The target is UPF0319 protein H1S06_09515 from Marinobacterium, possibly one domain of it: MKKSITCLLATCALYPAVSFADIEIKPSNGVGILAINGKAVETKTFFSDLPELKAKNGTTQIVVEYTAEITESADDYVLEDSDTFVLTFKAADTTVRVQAPEISNRYDLKSFNRNADWRLLDDRGNPLSFTWGKLEKEGFQLGRDYEKELEEFNSTDTQAAVKSLNTETHSFNKSVPTSQPPSNVHPDQKMVGQMLEYWYEQASDETKNNFKNWLETGQ

The starting binder is a 119-residue nanobody: QVQLAETGGGLVQPGGARTLSCAASESIYNFAILGWYRQAPGKPRELVAEIRSDGGINYGDSLKGRFTISRDNAANTVNLQMNNLAPEDTALYYCNALYRGPNKTIYYWGQGTQVTVSS

Modelled complex:
């Protein structure tokens, strides 16, 4: 008589609860995610596993391209990449699927590039609003440095730029967020206090001393 | 602020027909895409039909032939004709409009109108 191993199923169901403090980005076929929030992403699929594409809740900036299969004749196709787009959107606690329409000719690819004809879908099926811009390849180079291109992009006034992603390595005061409280937001003072404590704990002893001296000089 | 208002929902018997209408607070020609989505209880929202400014039309899977989307210039509405309705078509139907501005893509939604097909 076999004693079934029925207890297995109950233990598998007790995985730790997933915290939805972030979003997951899911590219559809032909879509490449090249960077997230100013950090380059490995987009090659030569390996068996794709990288896990996650970002914190809130504003997310991604760099994307679409590779279209352009029909040349009944028996022949070529691959052609779209322009390189920067998409900036807001989402929380969801999967975001990044889609392009099916494109099989160069006229539709030109229209796609002109209109930024991307679709972003959350896990409830809602299309998300976004702002966008383009990155231009500079000169002849073996590969692109998306992080450097995004540094320039994020210093512009284009709507898709996220200036807070341009960090200065030498400035303690860059951690004080003045760049993007929404104009109508009155920050919760508990949250403000938590942020002050967080950055203080990250600071070096020298930075802490400088901050303490600033406080003590009687502003 | 763009506002969209759906009308035409209600109770319908299986095999019946119904036309949904979506009125916009500004010219429907200001939008690059006008469409209808639906959401049944406990399911994700799904595309029903959309019409692009160039006249291109897309329908959700298995809906072509039963559902027809059109624009009515005189009424400034986007309409969804639904034929041969079945209980699985029971859902909250939303009007949707895509505004394509300089460097932005903005979706506007209506409040939704309920269509219930009795079983």
């Amino acid at each position: 008589m076999k004693k079934s191993i029925t207890c297995l199923l109950a233990t598998c169901a007790l995985y730790p609860a997933v915290s939805f403090a972030d979003i997951e980005i899911k590219p559809s076929n032909g879509v490449g995610i090249l960077a997230i929030n100013g950090k380059a992403v490995e987009t090659k699929t030569f390996f068996s596993d794709l990288p896990e594409l996650k970002a914190k809740n809130g504003t997310t900036q991604i760099v994307v391209e679409y590779t279209a299969e352009i029909t040349e004749s009944a028996d022949d196709y070529v691959l052609e990449d779209s322009d390189t787009f920067v998409l900036t959107f807001k989402a929380a606690d969801t999967t975001v699927r990044v889609q392009a329409p099916e494109i099989s000719n160069r006229y539709d690819l030109k229209s796609f590039n002109r209109n930024a004809d991307w679709r972003l879908l959350d896990d409830r099926g809602n299309p998300l609003s976004f702002t966008w811009g383009k990155l231009e390849k500079e000169g002849f180079q073996l590969g692109r440095d998306y992080e450097k291109e995004l540094e320039e992009f994020n210093s512009t006034d284009t709507q898709a730029a996220v200036k807070s992603l341009n960090t200065e390595t030498h400035s303690f005061n860059k951690s004080v967020p003045t760049s993007q409280p929404p104009s109508n937001v009155h920050p919760d003072q508990k949250m403000v206090g938590q942020m002050l404590e967080y950055w203080y704990e990250q600071a070096s002893d020298e930075t802490k001393n400088n901050f303490k001296n600033w406080l003590e000089t009687g502003q | 602020q763009v506002q969209l208002a759906e009308t035409g929902g209600g109770l319908v018997q299986p095999g019946g027909a119904r036309t949904l209408s979506c009125a916009a607070s500004e010219s429907i020609y200001n939008f690059a895409i006008l469409g209808w989505y639906r959401q049944a209880p406990g399911k994700p929202r799904e595309l029903v039909a959309e019409i692009r400014s160039d006249g291109g039309i897309n329908y959700g899977d298995s809906l072509k032939g039963r559902f027809t989307i059109s624009r009515d210039n005189a009424a400034n509405t986007v309409n969804l004709q639904m034929n041969n309705l079945a209980p699985e078509d029971t859902a909250l139907y939303y009007c949707n409009a895509l505004y394509r501005g300089p460097n932005k893509t903005i979706y506007y939604w209506g409040q939704g109108t309920q269509v219930t097909v009795s079983s």

Residues are numbered sequentially along each chain, without an antibody numbering scheme. The site covers target N115 to R119 and R124 to W132, plus Q159, and is mostly loop and strand. The binder's CDR3 runs along target P127 to W132 and reaches N115 and D117, while its CDR2 meets R119. Framework residues Y37 and W109 rest against target P127, and P44 and R45 meet target R124 and N126.

Every structure and binding outcome here comes from computation, with no experiment behind it. Each trial makes substitutions in the reference, the best design so far.

## Trial 1: positions 102 and 107

Binder P102 grazes target Q159, while binder Y107 lies against P127 and L128 and has a backbone hydrogen bond to S129. How would you describe the impact on binding of P to L at position 102 with Y to R at position 107?

Strongly negative, the prediction says, so the starting design remains the reference. The variant cannot be placed reliably on the target. Losing proline's rigidity or putting a charge against a nonpolar patch could each be responsible.

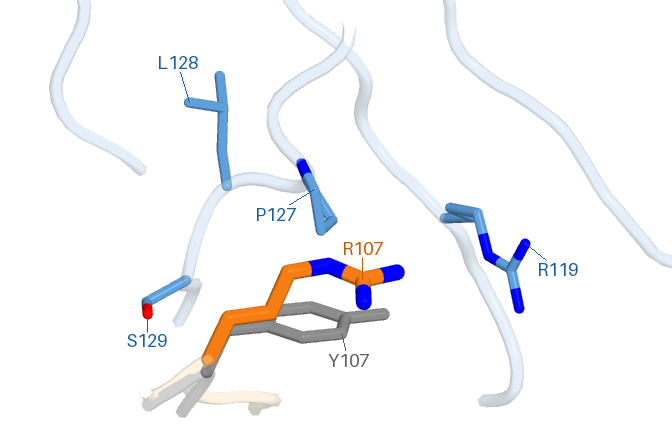
Y to R at position 107, overlaid on the earlier pose near target R119, P127, L128 and S129, with the old side chain gray, the new one orange and target residues blue. Only one of the repeated predictions is pictured each time, with dashes for its possible hydrogen bonds; the text follows the consensus of the predictions, so the two can differ.

## Trial 2: positions 50 and 107

Binder E50 forms a salt bridge with target R119, and Y107 covers P127 and L128. What are E to D at position 50 and Y to N at position 107 likely to do to binding?

Likely diminish it greatly, and the reference stays. No dependable pose emerges. Aspartate keeps the charge but may fall short of R119, and asparagine offers little of the ring's packing surface.

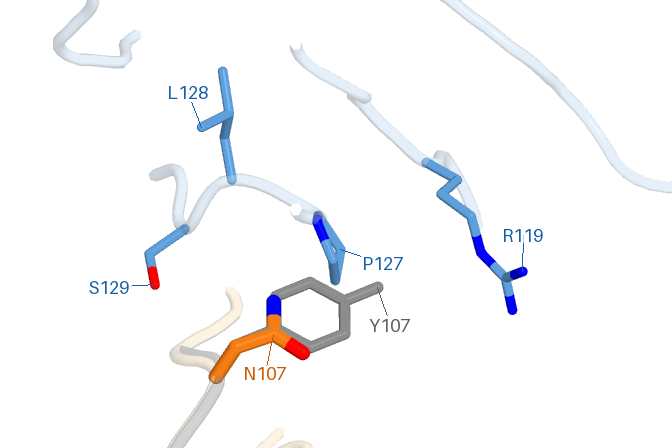
Y to N at position 107, overlaid on the earlier pose near target R119, P127, L128 and S129.

## Trial 3: position 103

Binder N103 hydrogen-bonds to the backbone of target W132, partly through its own backbone. Verdict on N to T at position 103?

Highly detrimental to predicted binding, so it is dropped. This substitution alone leaves the binding mode uncertain. Threonine branches close to the backbone and may resist a loop shape that asparagine allows.

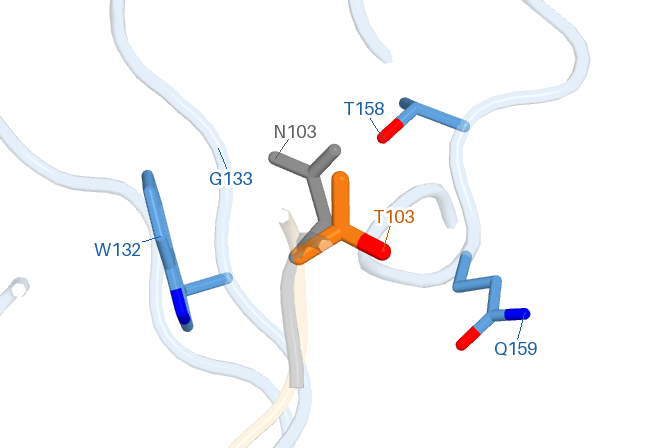
N to T at position 103, with target W132, G133, T158 and Q159.

## Trial 4: positions 50 and 107

The reference still pairs E50 with target R119 and lays Y107 over P127 and L128. Are E to G at position 50 and Y to F at position 107 worth making?

Probably not. Binding is predicted to fall sharply, and neither is kept. Again there is no trustworthy pose. Phenylalanine preserves the ring, which casts suspicion on removing the acid at 50, but the tyrosine hydroxyl may matter too.

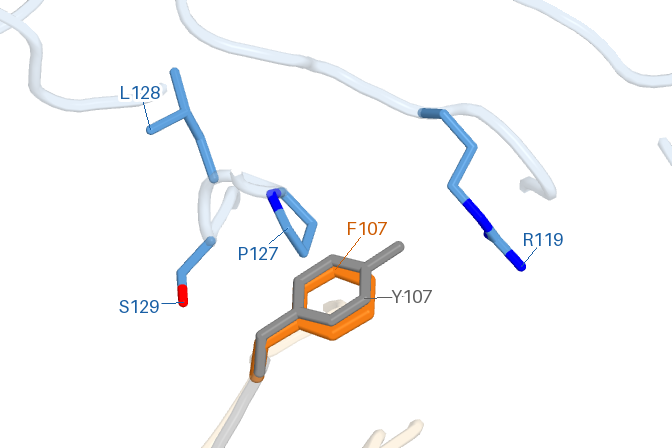
Y to F at position 107, with target R119, P127, L128 and S129.

## Trial 5: positions 103 and 106

Binder N103 bonds to the backbone of target W132, and I106 only brushes S129. Do N to G at position 103 and I to T at position 106 strengthen or weaken the complex?

They are predicted to strengthen it, and this variant becomes the reference. G103 keeps the backbone bond to W132, T106 remains peripheral, and binder P102 gains a backbone hydrogen bond to target Q159. Glycine may let the loop settle more comfortably, although the contribution of T106 cannot be separated.

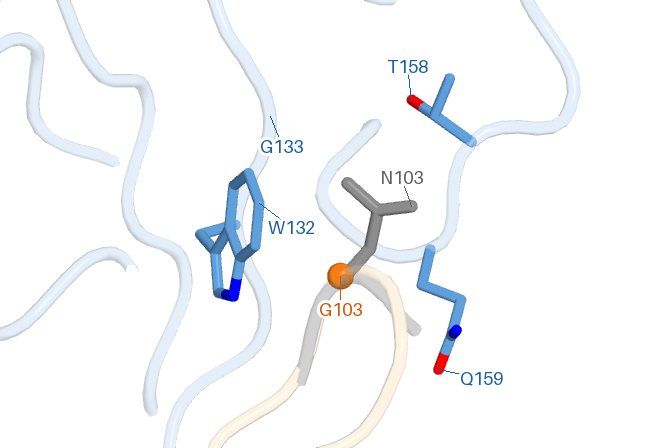
N to G at position 103, with target W132, G133, T158 and Q159.

## Trial 6: position 105

Binder T105 sits against target F130, and their backbones are hydrogen-bonded. How would T to N at position 105 affect binding?

Positively, most likely, and N105 joins the reference. It keeps the F130 contacts and adds a hydrogen bond to the backbone of target A116. The longer amide side chain probably explains the gain by linking the two stretches of the site.

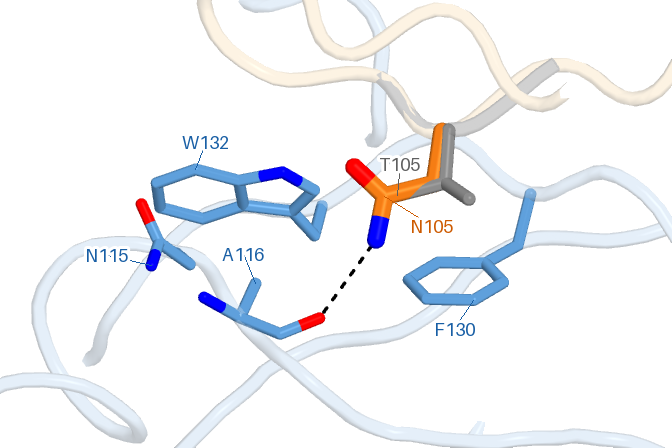
T to N at position 105, with target N115, A116, F130 and W132.

## Trial 7: position 102

Binder P102 now has a backbone hydrogen bond to target Q159. What is P to D at position 102 likely to do to binding?

Likely very little, so the reference keeps proline. D102 retains the bond, which needs no particular side chain. Binder K104 shifts its packing from target T131 to Q159, and R45 loses its hydrogen bonds to R124 and N126, at no evident net cost.

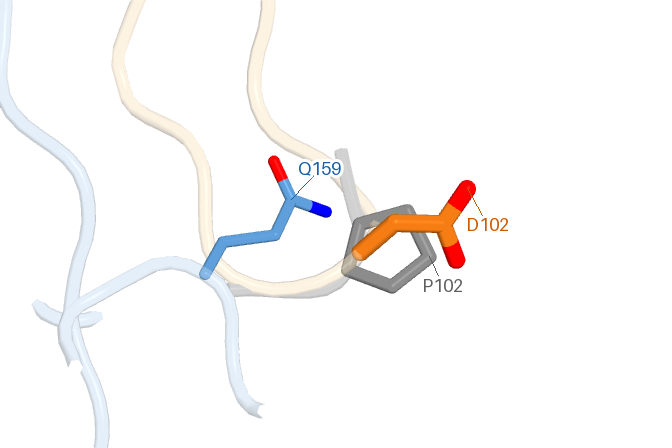
P to D at position 102, with target Q159.

## Trial 8: positions 101 and 102

Binder G101 lightly touches target W132, next to the bond between P102 and Q159. What is the verdict on G to K at position 101 with P to D at position 102?

Neutral in the prediction, leaving the reference unchanged. K101 finds no lasting partner, and D102 only skims Q159. Meanwhile binder K104 gains packing against Q159 and N105 a hydrogen bond to W132. The side chains at 101 and 102 seem to contribute little directly.

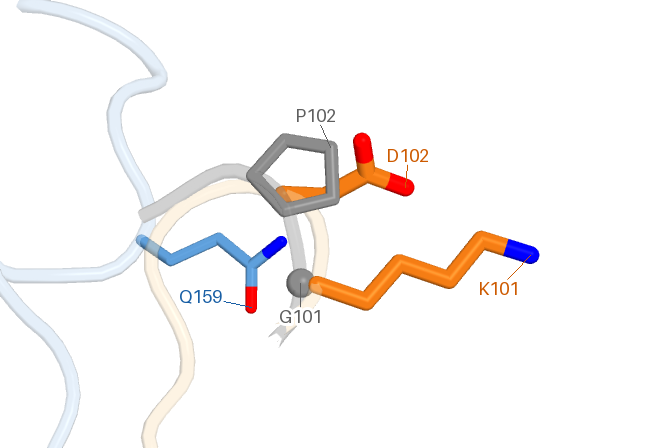
P to D at position 102 and G to K at position 101, with target Q159.

## Trial 9: positions 50 and 105

Binder E50 pairs with target R119, and N105 links A116 to F130. Is it worth trying E to Y at position 50 with N to S at position 105?

Probably not, as a large drop in binding is predicted. The reference stands. Y50 makes no steady contact, and S105 holds F130 but loses A116. Both substitutions remove a polar interaction, so they may share the blame.

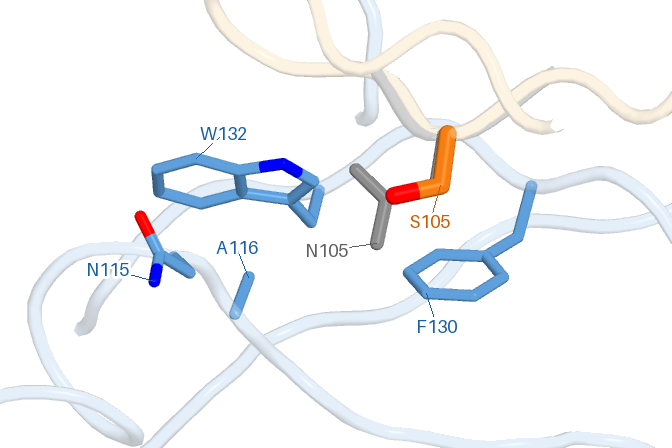
N to S at position 105, with target N115, A116, F130 and W132.

## Trial 10: positions 100 and 105

Binder R100 leans on target N115 and forms a salt bridge with D117, near the bond from N105 to A116. Do R to S at position 100 and N to Y at position 105 strengthen or weaken the complex?

They are predicted to weaken it severely, and both are discarded. No convincing arrangement of the complex is found. Serine cannot supply the charge for D117, and tyrosine may fit poorly where the small amide sat.

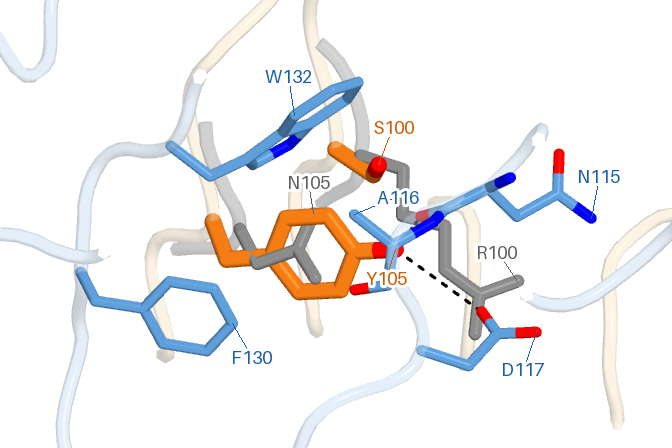
N to Y at position 105 and R to S at position 100, with target N115, A116, D117, F130 and W132.

## Trial 11: positions 52 and 100

Binder R52 sits at the fringe of target D117, while R100 forms a salt bridge with it and contacts N115. How would you describe the impact of R to N at position 52 with R to V at position 100?

Negative for binding, most likely, so the reference holds. N52 has no stable contact, and V100 just grazes N115. Binder N105 gains a hydrogen bond to W132, and R45 loses its backbone bond to R124. Removing both positive charges near D117 is the probable cost.

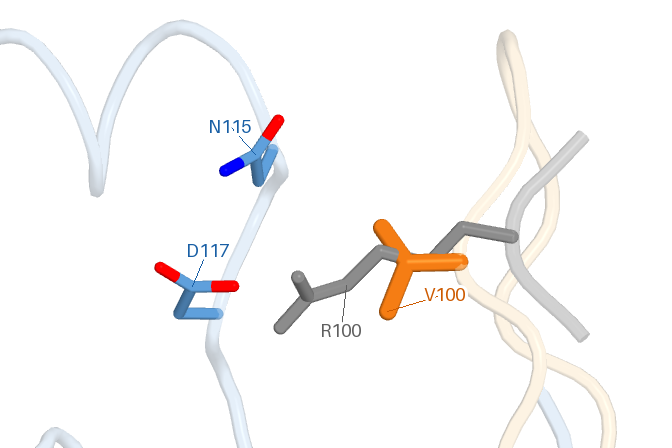
R to V at position 100, with target N115 and D117.

## Trial 12: positions 104 and 105

Binder K104 rests against target T131, and N105 contacts A116 and F130. What are K to N at position 104 and N to W at position 105 likely to do to binding?

Likely diminish it, and neither is carried forward. N104 keeps T131 and hydrogen-bonds to Q159. W105 retains F130, presses against A116 and D117, and bonds to the backbones of N115 and A116. However, binder R100 loses its salt bridge with D117, suggesting that the large ring gains contact at the expense of a more useful interaction.

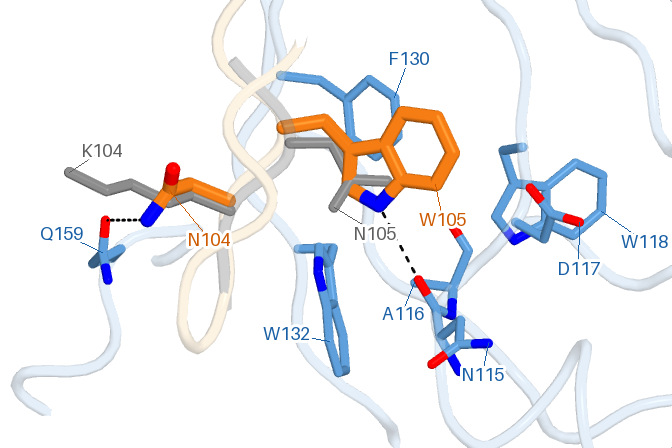
N to W at position 105 and K to N at position 104, with target N115, A116, D117, W118, F130, W132 and Q159.

## Trial 13: positions 100 and 104

Binder R100 engages target N115 and D117, and K104 lies against T131. Verdict on R to K at position 100 with K to T at position 104?

Beneficial to predicted binding, making this the new reference. K100 preserves the salt bridge and hydrogen-bonds to the backbone of N115. T104 has only glancing contact with F130, T131, W132 and Q159, and binder R45 loses its hydrogen bonds to R124 and N126. Lysine may fit the site more neatly, but the contacts do not clearly explain the gain or assign it to either substitution.

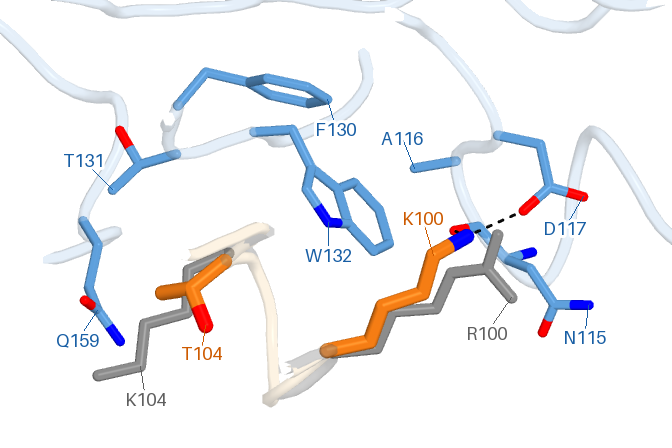
R to K at position 100 and K to T at position 104, with target N115, A116, D117, F130, T131, W132 and Q159.

## Trial 14: positions 101 and 104

Binder G101 brushes target W132, and T104 skims F130 to W132 and Q159. Would G to N at position 101 with T to N at position 104 be worthwhile?

Probably not; binding is predicted to fall, and the reference is retained. N101 still only brushes W132, while N104 gains a hydrogen bond to Q159 and binder N105 one to W132. These contacts do not account for the decline.

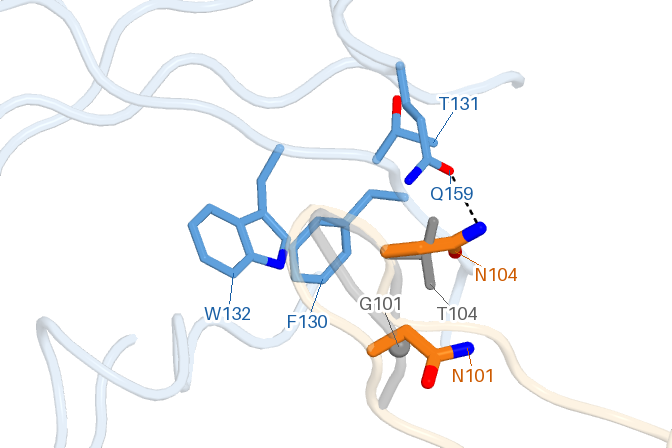
T to N at position 104 and G to N at position 101, with target F130, T131, W132 and Q159.

## Trial 15: position 103

Binder G103 meets target W132 through a backbone hydrogen bond. Does G to L at position 103 strengthen or weaken the complex?

It is predicted to weaken it greatly, so glycine stays. L103 keeps the bond and adds packing against W132, and binder T104 settles against T131, but the whole pose shifts. As with threonine earlier, the side chain may be a poor match for the loop's shape or the available room.

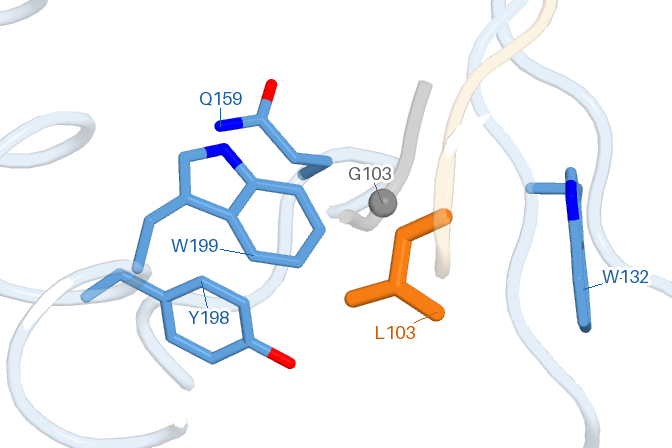
G to L at position 103, with the old binder overlaid on the new pose near target W132, Q159, Y198 and W199.

## Trial 16: position 105

Binder N105 hydrogen-bonds to the backbones of target A116 and F130 and lies against F130. What impact would N to F at position 105 have on binding?

A negative one, most likely, and the reference keeps asparagine. F105 retains the F130 contacts and spreads against A116, D117 and W132, but cannot hydrogen-bond to A116. Binder Y107 also loses a hydrogen bond it makes to target R119 in the reference. As with tryptophan, extra bulk seems to disturb nearby polar interactions.

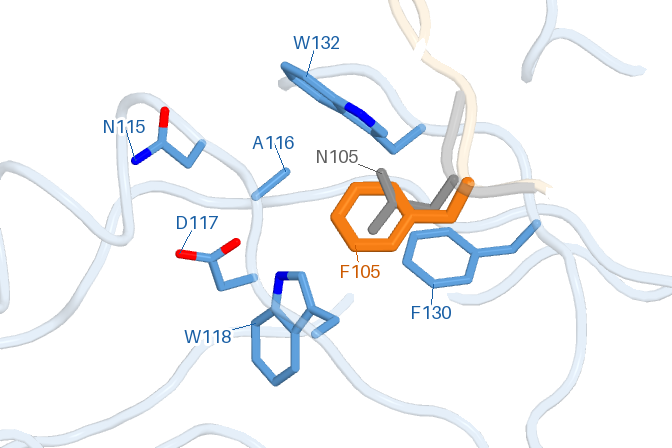
N to F at position 105, with target N115, A116, D117, W118, F130 and W132.

## What the target favors

The best design comes from trial 13 and carries K100, G103, T104, N105 and T106. Its modelled interface is confident, and it is predicted to bind far better than the starting design.

Its sequence is: QVQLAETGGGLVQPGGARTLSCAASESIYNFAILGWYRQAPGKPRELVAEIRSDGGINYGDSLKGRFTISRDNAANTVNLQMNNLAPEDTALYYCNALYKGPGTNTYYWGQGTQVTVSS

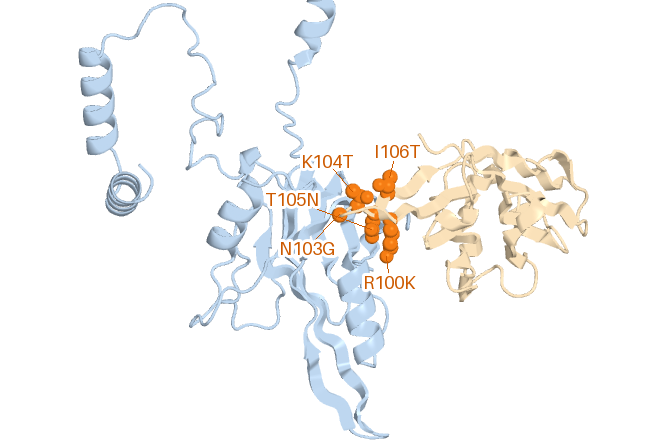
The final complex, with the target pale blue, the binder pale orange and side chains that differ from the start shown as orange spheres.

The predictions favor a CDR3 that follows the target backbone at S129, F130 and W132, with complementary charges nearby. Binder position 100 suits a positive side chain for target D117, lysine in the best design, and position 50 suits glutamate for R119. Tyrosine at 107 covers target P127 and L128 and bonds to R119, while framework Y37 and W109 also enclose P127. Every replacement at 50 or 107 fares badly, though always alongside another substitution.

The single substitutions give the firmest guidance. At binder position 105 the predictions favor asparagine, which reaches the backbone of target A116, over threonine or phenylalanine, and variants with other aromatic rings there also lose ground. At 103 they favor glycine or the original asparagine and disfavor threonine and leucine. Position 102 tolerates proline or aspartate. Avoid stripping the paired charges or adding bulk at 103 and 105, since extra contact there does not translate into better predicted binding.